Engineer: The target is a restriction system protein from Alphaproteobacteria, possibly a single domain of it: MAIRDVQTLMLPVLREAAADEVRIGDVVERLTNNFHLTSEERSHLLPSGRQTTFANRVHWAKSYLGKAGIVELTRRAHFRITARGREVLAQPPDRIDIKYLTRFPEF

The starting binder is an antibody Fv: VH: QVKLVESGGGVVQPGRSLRLSCEASGFPVLLFTMHWVRQAPGKGLEWVAVIFGFSSFKYYADSVKGRFTISRDNSKNTVFMQMDSLRAEDTAVYYCHREPLLPEEDIEYWGQGTLVTVSS VL: DIQMTQSPSTLSASVGDRVTITCRASQFIFDFVAWYQQKPGKAPKLLIYKADYRLSGVPSRFSGSGSETHFTLTISSLQPDDVATYYCQELGSEPWTFGQGTKVEIK

Here is the predicted structure of the unmutated complex.
């Protein structure tokens, strides 16, 4: 469902998964720090009150990367970079956007 | 309660500059992708510029590239658009727009619009 | 850039009629299209997102369909409150072009 607003998060998420298997919660925490979110920004909740806005958008970015075969689920809440993902990081675009993902047939 | 208020419109001569402001309340502007959309009198909608949430990525319509600059001041919770080298064809109502956070929040927000008139 | 061509430019119909507005993309854009309603002197209002997702508060007589390059907005039973100009917008890549608009009137 998310289309435009996750396009700046996909490359950061991929970079966090480059070395080894990662947990999505740890990715959210690292990116919160990397983007220098204030206390108010990091704690901002979606209307349901159950998830922060930033965490939600990071999860969507991971989901798009998964659909494109750039990362893969390994176990509950964990994922890793694929061979395709390593190729992307070898010559990364300025951002991974929807147009970029259309090059991959799984998308 | 979420609210967007544009300001800074006015009447100016071609070649002059204006700065538009979009003051946000009810949400931290850094977390959201924000757009400027304009509409010339009696004409359709034209997307103008975007500043993406949590990043500094910005994009512009070809018609304004090199003349307009979108920016964000998080401490003021405000998005700006600096408009330089204004032309008659830039005459429009300029809207500030926050995208919905679909599927979790399916409400979008627009400001009331601010009129920019460029005429000699 | 992707061109979005709407038809018709103006549509006149009676209360209760089924109204269909079409939008054609110059390139394949999956289902990445939005539909907006705009009444004179007001900001646009998003009705349909991602071709067929109707936002909360939008009357059920509005529906969207289509994929690839051909999209439709349908009003199943036109009401006086539906007099407005309608726009499509592609969502896949910058500059996210709007269609030129369709003005709907009651005869």
């Amino acid at each position: 469902m998310a289309i435009r607003d996750v396009q700046t998060l996909m490359l950061p998420v991929l970079r966090e998964a480059a070395a080894d298997e990662v947990r999505i919660g740890d990715v959210v925490e690292r990116l919160t720090n990397n983007f220098h979110l204030t206390s108010e920004e990091r704690s901002h909740l979606l209307p349901s009150g159950r998830q922060t806005t930033f965490a939600n958008r990071v999860h969507w970015a991971k989901s798009y990367l998964g659909k494109a075969g750039i990362v893969e689920l390994t176990r509950r809440a964990h994922f890793r970079i694929t061979a395709r993902g390593r190729e992307v990081l070898a010559q990364p675009p300025d951002r991974i956007d929807i147009k970029y993902l259309t090059r991959f047939p799984e998308f | 309660q979420v609210k967007l208020v544009e300001s800074g419109g006015g009447v100016v001569q071609p070649g002059r500059s204006l700065r538009l402001s979009c003051e946000a309340s009810g949400f931290p502007v850094l977390l959201f992708t924000m757009h400027w959309v304009r509409q010339a009198p009696g004409k359709g909608l034209e997307w103008v510029a975007v500043i993406f949430g949590f990043s500094s990525f910005k994009y512009y319509a070809d018609s304004v590239k090199g003349r307009f600059t979108i920016s964000r001041d998080n401490s003021k919770n405000t998005v700006f658009m600096q408009m330089d080298s204004l032309r008659a064809e830039d005459t429009a109502v300029y809207y500030c727009h926050r995208e919905p956070l679909l599927p979790e929040e399916d409400i979008e927000y627009w400001g009331q619009g601010t009129l920019v008139t460029v005429s000699s | 850039d992707i061109q979005m061509t709407q038809s018709p430019s103006t549509l006149s119909a009676s209360v209760g009629d089924r109204v269909t507005i079409t939008c054609r993309a110059s390139q394949f854009i999956f289902d990445f299209v939005a539909w907006y309603q705009q009444k004179p002197g007001k900001a646009p209002k998003l009705l349909i997102y991602k071709a067929d997702y109707r936002l909360s508060g939008v009357p059920s007589r509005f529906s969207g369909s289509g994929s690839e390059t051909h999209f439709t907005l349908t009003i199943s039973s036109l009401q006086p409150d539906d007099v407005a100009t309608y726009y499509c917008q592609e969502l896949g890549s910058e500059p996210w072009t709007f269609g030129q608009g369709t003005k709907v009137e009651i005869k």

Analyst: All the structures and binding outcomes here are computed predictions, and none is an experimental measurement.

Engineer: The first step is H:F57L, in CDR-H2. H: and L: mark the binder's heavy and light chains, target residues have no prefix, and numbering is sequential along each chain. The phenylalanine rests against the target's T8 and R95. What does leucine do?

Analyst: Predicted affinity is essentially unchanged, so the starting design remains the incumbent, the best so far on which each step builds. Leucine reaches the same T8 and R95, which suggests that this contact does not need an aromatic ring.

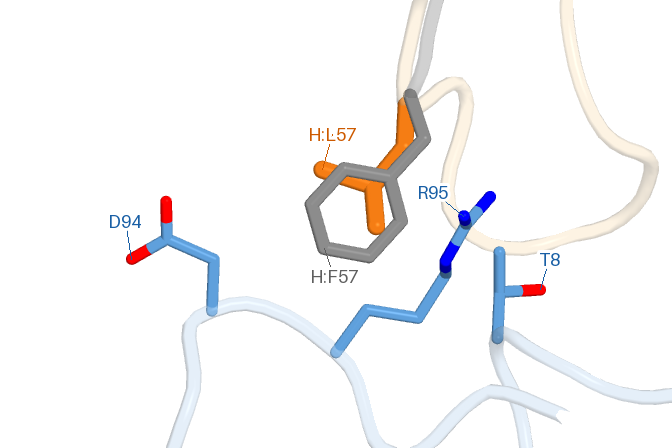
H:F57L beside T8, D94 and R95, with the old side chain in gray, the new one in orange and target residues in blue. Throughout, dashed lines are the polar contacts of just the one model drawn; the text goes by what most predictions agree on, which may be fewer bonds.

Engineer: H:L31, in CDR-H1, lies against E41, H44 and T53. What happens with H:L31G?

Analyst: Predicted affinity decreases sharply, and leucine stays. Glycine has no lasting contact with the target, and H:E104 stops packing against N56. Contacts appear elsewhere, including H:F52 with D5, but they apparently cannot make up for the missing side chain.

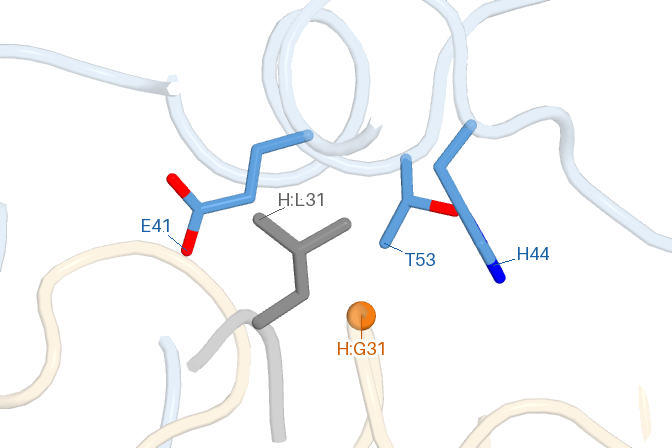
H:L31G, shown with target residues E41, H44 and T53.

Engineer: In CDR-H3, H:L102 makes a backbone hydrogen bond to R57. How does H:L102H fare?

Analyst: It is inferior by the score and is set aside. Histidine settles against L46, as does H:L101. Meanwhile H:P103 leaves W60, and H:E104 loses both L46 and its hydrogen bond to N56. The substitution seems to rearrange the loop at its neighbors' expense.

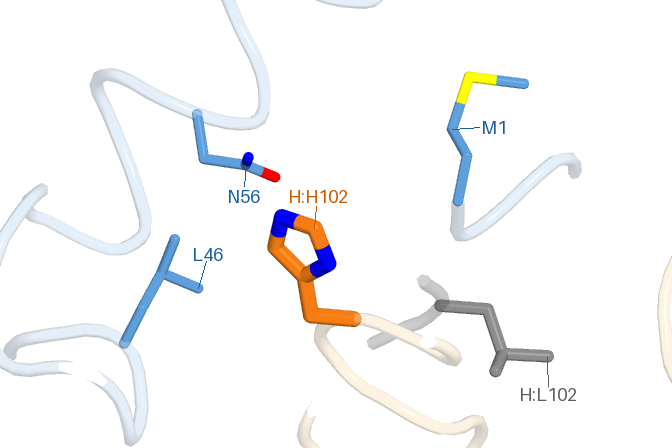
H:L102H near the target's M1, L46 and N56.

Engineer: L:F30, in CDR-L1, leans on T102. What comes of L:F30D?

Analyst: Predicted affinity decreases, so the incumbent stands. Aspartate finds no stable partner, H:Y59 loses its hydrogen bond to R95, and L:L91 comes away from I3. A short, charged side chain probably prefers water to the surface that the ring covers.

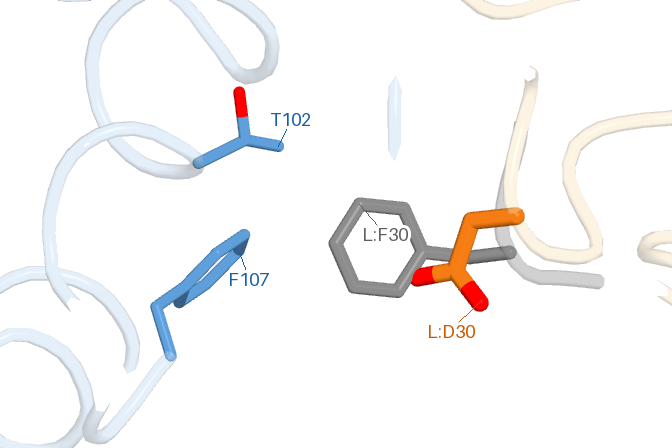
L:F30D with T102 and F107 of the target.

Engineer: H:H35, in CDR-H1, only grazes R4. What about H:H35R?

Analyst: That design is far inferior by the score and is dropped. Its placement on the target is too uncertain for contacts to be read. One possibility is that a long, positive side chain crowds the interface and repels R4.

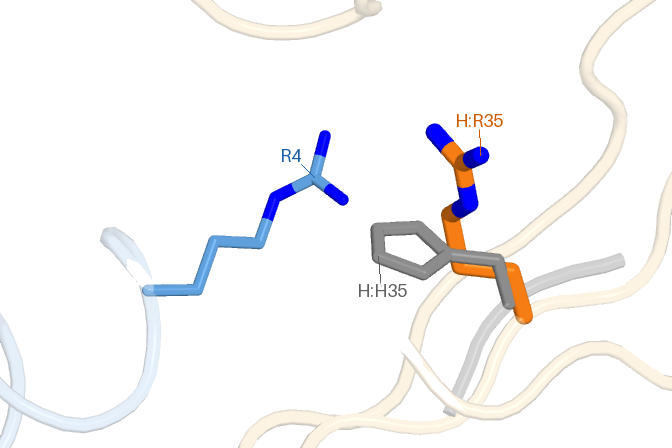
H:H35R and the target's R4.

Engineer: In the same loop, H:L30 sits against E41. What does H:L30S do?

Analyst: Predicted affinity increases, and this design becomes the incumbent. Serine forms a hydrogen bond to E41, and across the interface L:F32 gains contact with F107. A small hydroxyl group is plausibly a better partner for glutamate than a hydrocarbon side chain is.

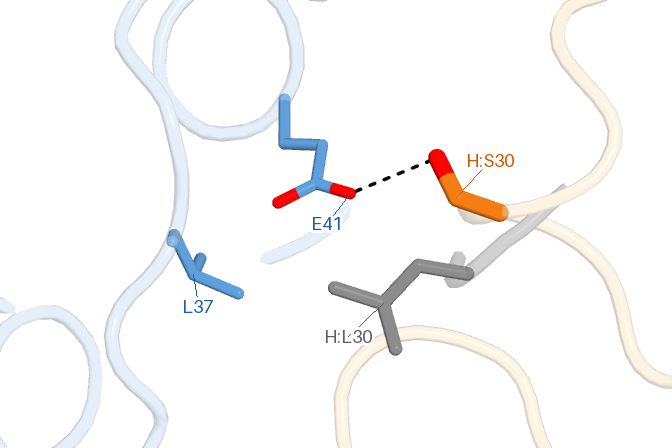
H:L30S alongside target residues L37 and E41.

Engineer: With H:S30 in place, H:F52 of CDR-H2 covers D5 and T8. How does H:F52G compare?

Analyst: There is a large decrease in predicted affinity, so phenylalanine is retained. Glycine holds no steady contact. H:T33 picks up hydrogen bonds to D5, and the backbone bond to R57 passes from H:L102 to H:L31, while H:P103 loses M1 and W60. Removing the ring likely leaves a gap around which the heavy-chain loops shift.

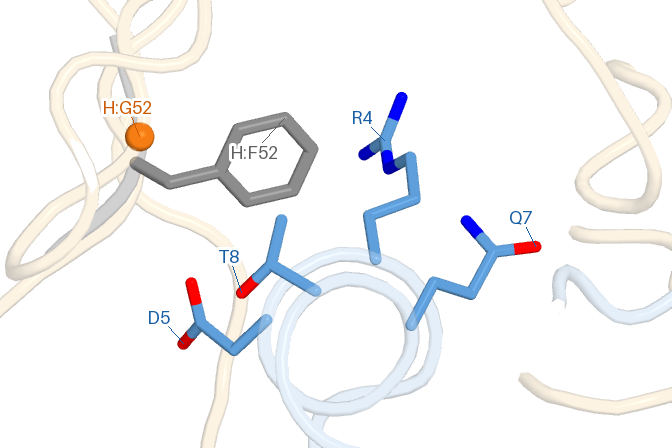
H:F52G, with R4, D5, Q7 and T8 drawn on the target.

Engineer: L:G92, in CDR-L3, has backbone-to-backbone hydrogen bonds with I98 and K99. What follows from L:G92N?

Analyst: The two designs are about level by the score, and the incumbent is kept. Asparagine only brushes I98 and K99, H:L102 loses M1, and L:F30 loses F107. The contacts do not explain why these losses cost so little.

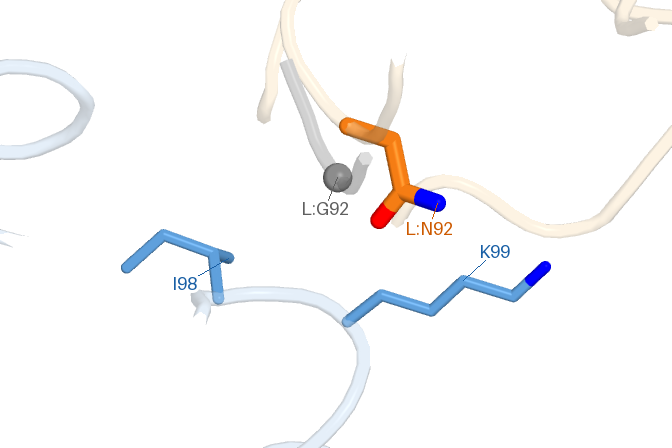
L:G92N next to the target's I98 and K99.

Engineer: H:L31 now touches E41 and H44. What if the substitution there is H:L31F?

Analyst: By the score it is far inferior, and leucine stays again. The ring keeps E41 and H44 and adds E40, while L:Y53 loses M1. Those changes hardly account for so large a drop. Since glycine also fares badly, the site may need a side chain of about leucine's size and shape.

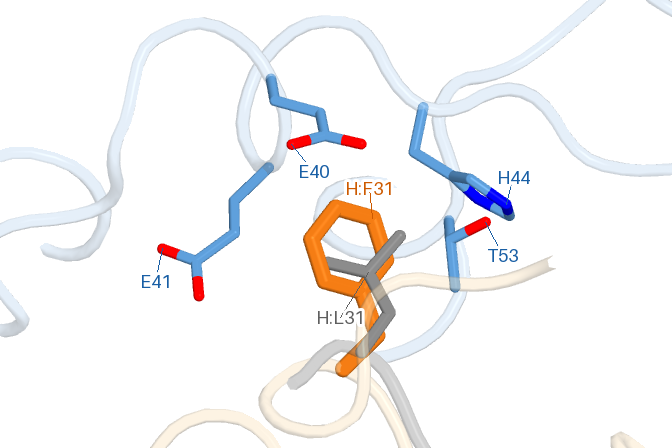
H:L31F among target residues E40, E41, H44 and T53.

Engineer: L:L91, in CDR-L3, nestles against I3 and R4. Where does L:L91D lead?

Analyst: Predicted affinity decreases steeply, and the substitution is discarded. Aspartate contacts M1 instead and forms no salt bridge with R4. L:F32 also loses I3, and H:P103 loses M1. A charge here probably disrupts the nonpolar packing around the start of the target chain.

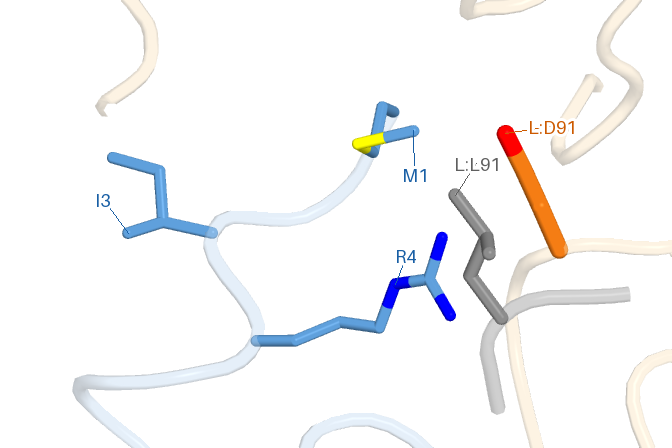
L:L91D with the target's M1, I3 and R4.

Engineer: L:F32, in CDR-L1, spans I3, I98 and F107. How does L:F32I turn out?

Analyst: It is inferior to the incumbent by the score and is not kept. Isoleucine merely skims I3 and I98, and neither it nor L:F30 packs against F107. Being hydrophobic seems insufficient here, with the ring's reach and broad face needed to bridge these residues.

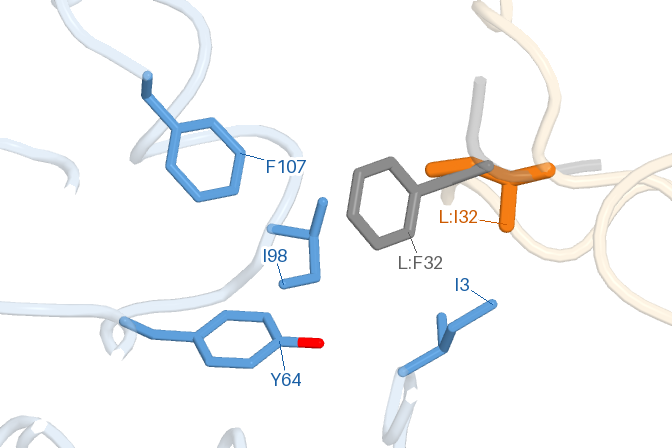
L:F32I, shown with I3, Y64, I98 and F107 of the target.

Engineer: Nearby, L:I29 has only glancing contact with I98 and T102. What is the effect of L:I29Y?

Analyst: Predicted affinity decreases, leaving the incumbent in place. Tyrosine makes no persistent contact despite its size, and H:L102 loses M1. This position often points inward to support CDR-L1, so a bulky ring may disturb the loop, though the contacts do not establish that.

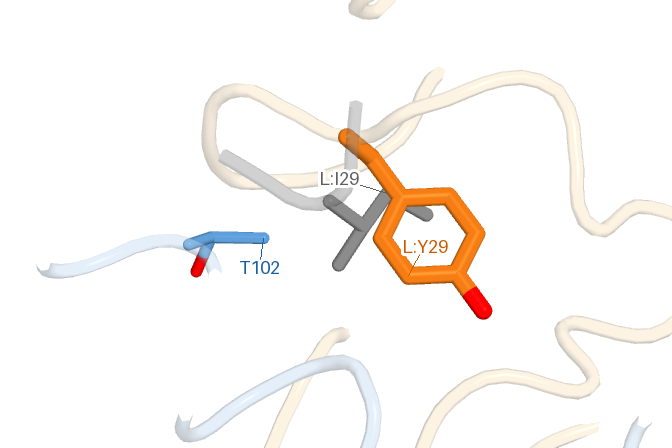
L:I29Y and target residue T102.

Engineer: H:E99, in CDR-H3, packs against R4 and forms a salt bridge with it, but also lies near the like charge of D5. How does H:E99P do?

Analyst: It is far inferior by the score, so glutamate remains. Proline still touches R4 but cannot pair with its charge. The H:L102 backbone bond to R57 goes, as do the contacts of L:F32 with F107 and L:L91 with I3. The lost salt bridge and proline's constraint on the backbone may both contribute, and this step cannot separate them.

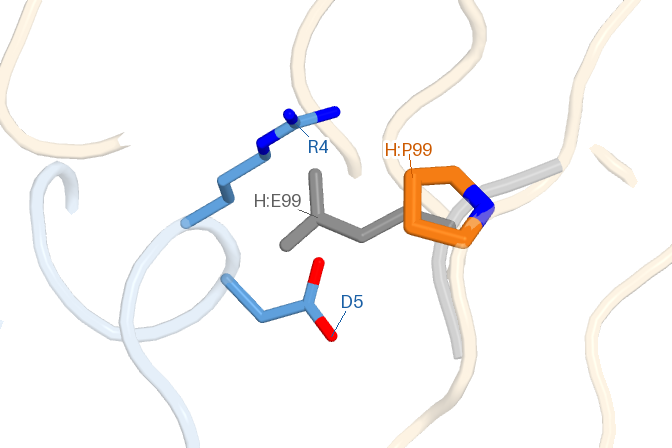
H:E99P beside the target's R4 and D5.

Engineer: In the incumbent, L:F30 lies across L101, T102 and F107. What does L:F30L give?

Analyst: A decrease in predicted affinity, and phenylalanine is kept. Leucine holds T102 and F107 but misses L101, while L:Q27 gains a hydrogen bond to K99. Taken with the aspartate result, this suggests that the patch favors a broad nonpolar side chain.

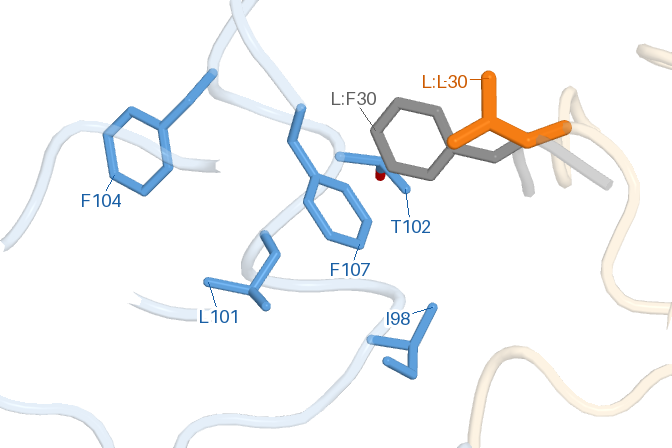
L:F30L with target residues I98, L101, T102, F104 and F107.

Engineer: H:P28, in CDR-H1, rests on H44. What happens with H:P28T?

Analyst: The design is superior by the score and takes over as the incumbent. Threonine trades H44 for E40, packing against it and forming a hydrogen bond. In the light chain, L:Y49 replaces L:Y53 against M1, and L:K50 loses I3. The gain plausibly comes from pairing a hydroxyl with glutamate, although freeing the backbone from proline could also help.

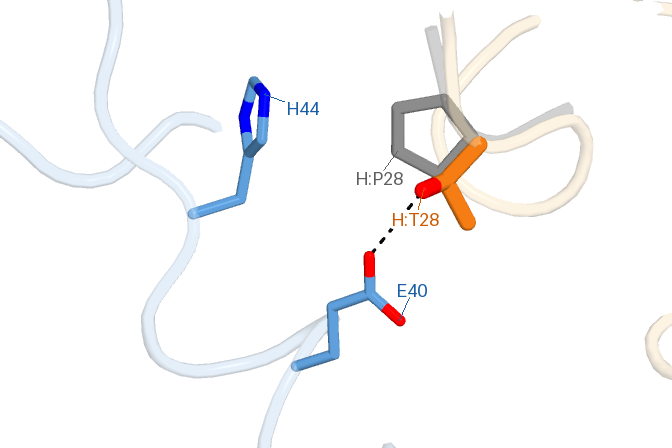
H:P28T near E40 and H44 of the target.

Engineer: H:S55, in CDR-H2, sits against F35. What is the result of H:S55G?

Analyst: Predicted affinity decreases greatly, so serine stays. Glycine scarcely reaches F35, and L:Y49 loses its packing with M1. That is a small change in contacts for such a large effect, and extra flexibility in the loop may be part of the cause.

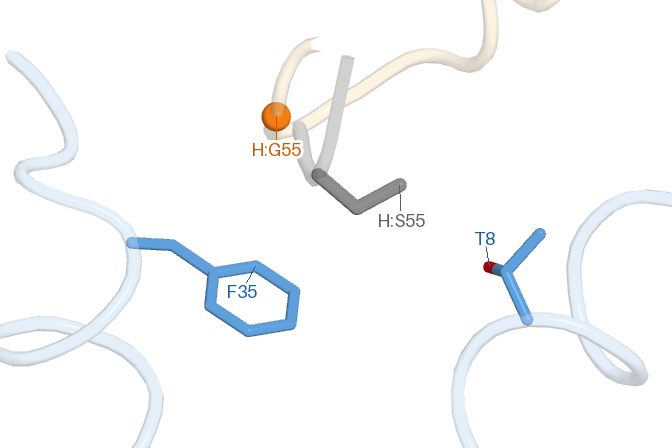
H:S55G, drawn with the target's T8 and F35.

Engineer: Its neighbor H:F54 contacts L37, E41, T53 and the target's own F54. How does H:F54H compare?

Analyst: It is far inferior by the score and is not carried forward. Histidine keeps T53 and F54 but gives up L37 and E41. H:S30 loses its hydrogen bond to E41, and H:L101 leaves T53 and R57. Despite new contacts elsewhere, such as H:F57 with F35, the smaller, more polar ring probably fills this largely hydrophobic site poorly.

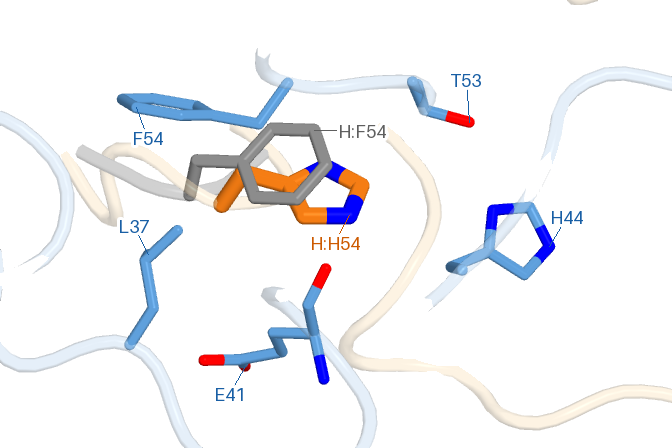
H:F54H among target residues L37, E41, H44, T53 and F54.

Engineer: Which design is best overall?

Analyst: The one carrying H:L30S and H:P28T. It is far superior to the start by the score, and its interface is predicted with confidence. Its sequence is: VH: QVKLVESGGGVVQPGRSLRLSCEASGFTVSLFTMHWVRQAPGKGLEWVAVIFGFSSFKYYADSVKGRFTISRDNSKNTVFMQMDSLRAEDTAVYYCHREPLLPEEDIEYWGQGTLVTVSS VL: DIQMTQSPSTLSASVGDRVTITCRASQFIFDFVAWYQQKPGKAPKLLIYKADYRLSGVPSRFSGSGSETHFTLTISSLQPDDVATYYCQELGSEPWTFGQGTKVEIK

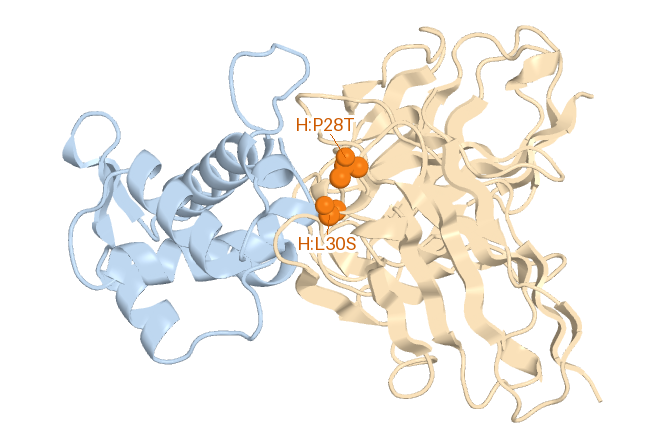
The whole final complex, with the target in pale blue, the binder in pale orange and the side chains changed by H:P28T and H:L30S as orange spheres.

Engineer: What does this target want from a binder?

Analyst: The predictions favor small hydroxyl side chains at H:28 and H:30, where they hydrogen-bond to the acidic E40 and E41. Much of the remaining interface appears to rest on well-fitted nonpolar groups. Phenylalanine is favored at H:52 over R4, D5 and T8, at H:54 by L37, T53 and F54, and at L:30 and L:32 on the surface around I98 and F107. Leucine is favored at H:31 against E41 and H44, and at L:91 against I3 and R4.

They also favor keeping glutamate at H:99 for its salt bridge with R4, serine at H:55 beside F35, and H:L102 and L:I29, which may help shape their loops. H:57 tolerates leucine and L:92 tolerates asparagine, with no clear gain from either.

The changes to avoid, by these predictions, are glycine at H:31, H:52 or H:55, aspartate at L:30 or L:91, arginine at H:35 and proline at H:99. Smaller replacements for the rings at H:54, L:30 and L:32 also lower predicted affinity, as does added aromatic bulk at H:31 or L:29, even where it brings an extra contact.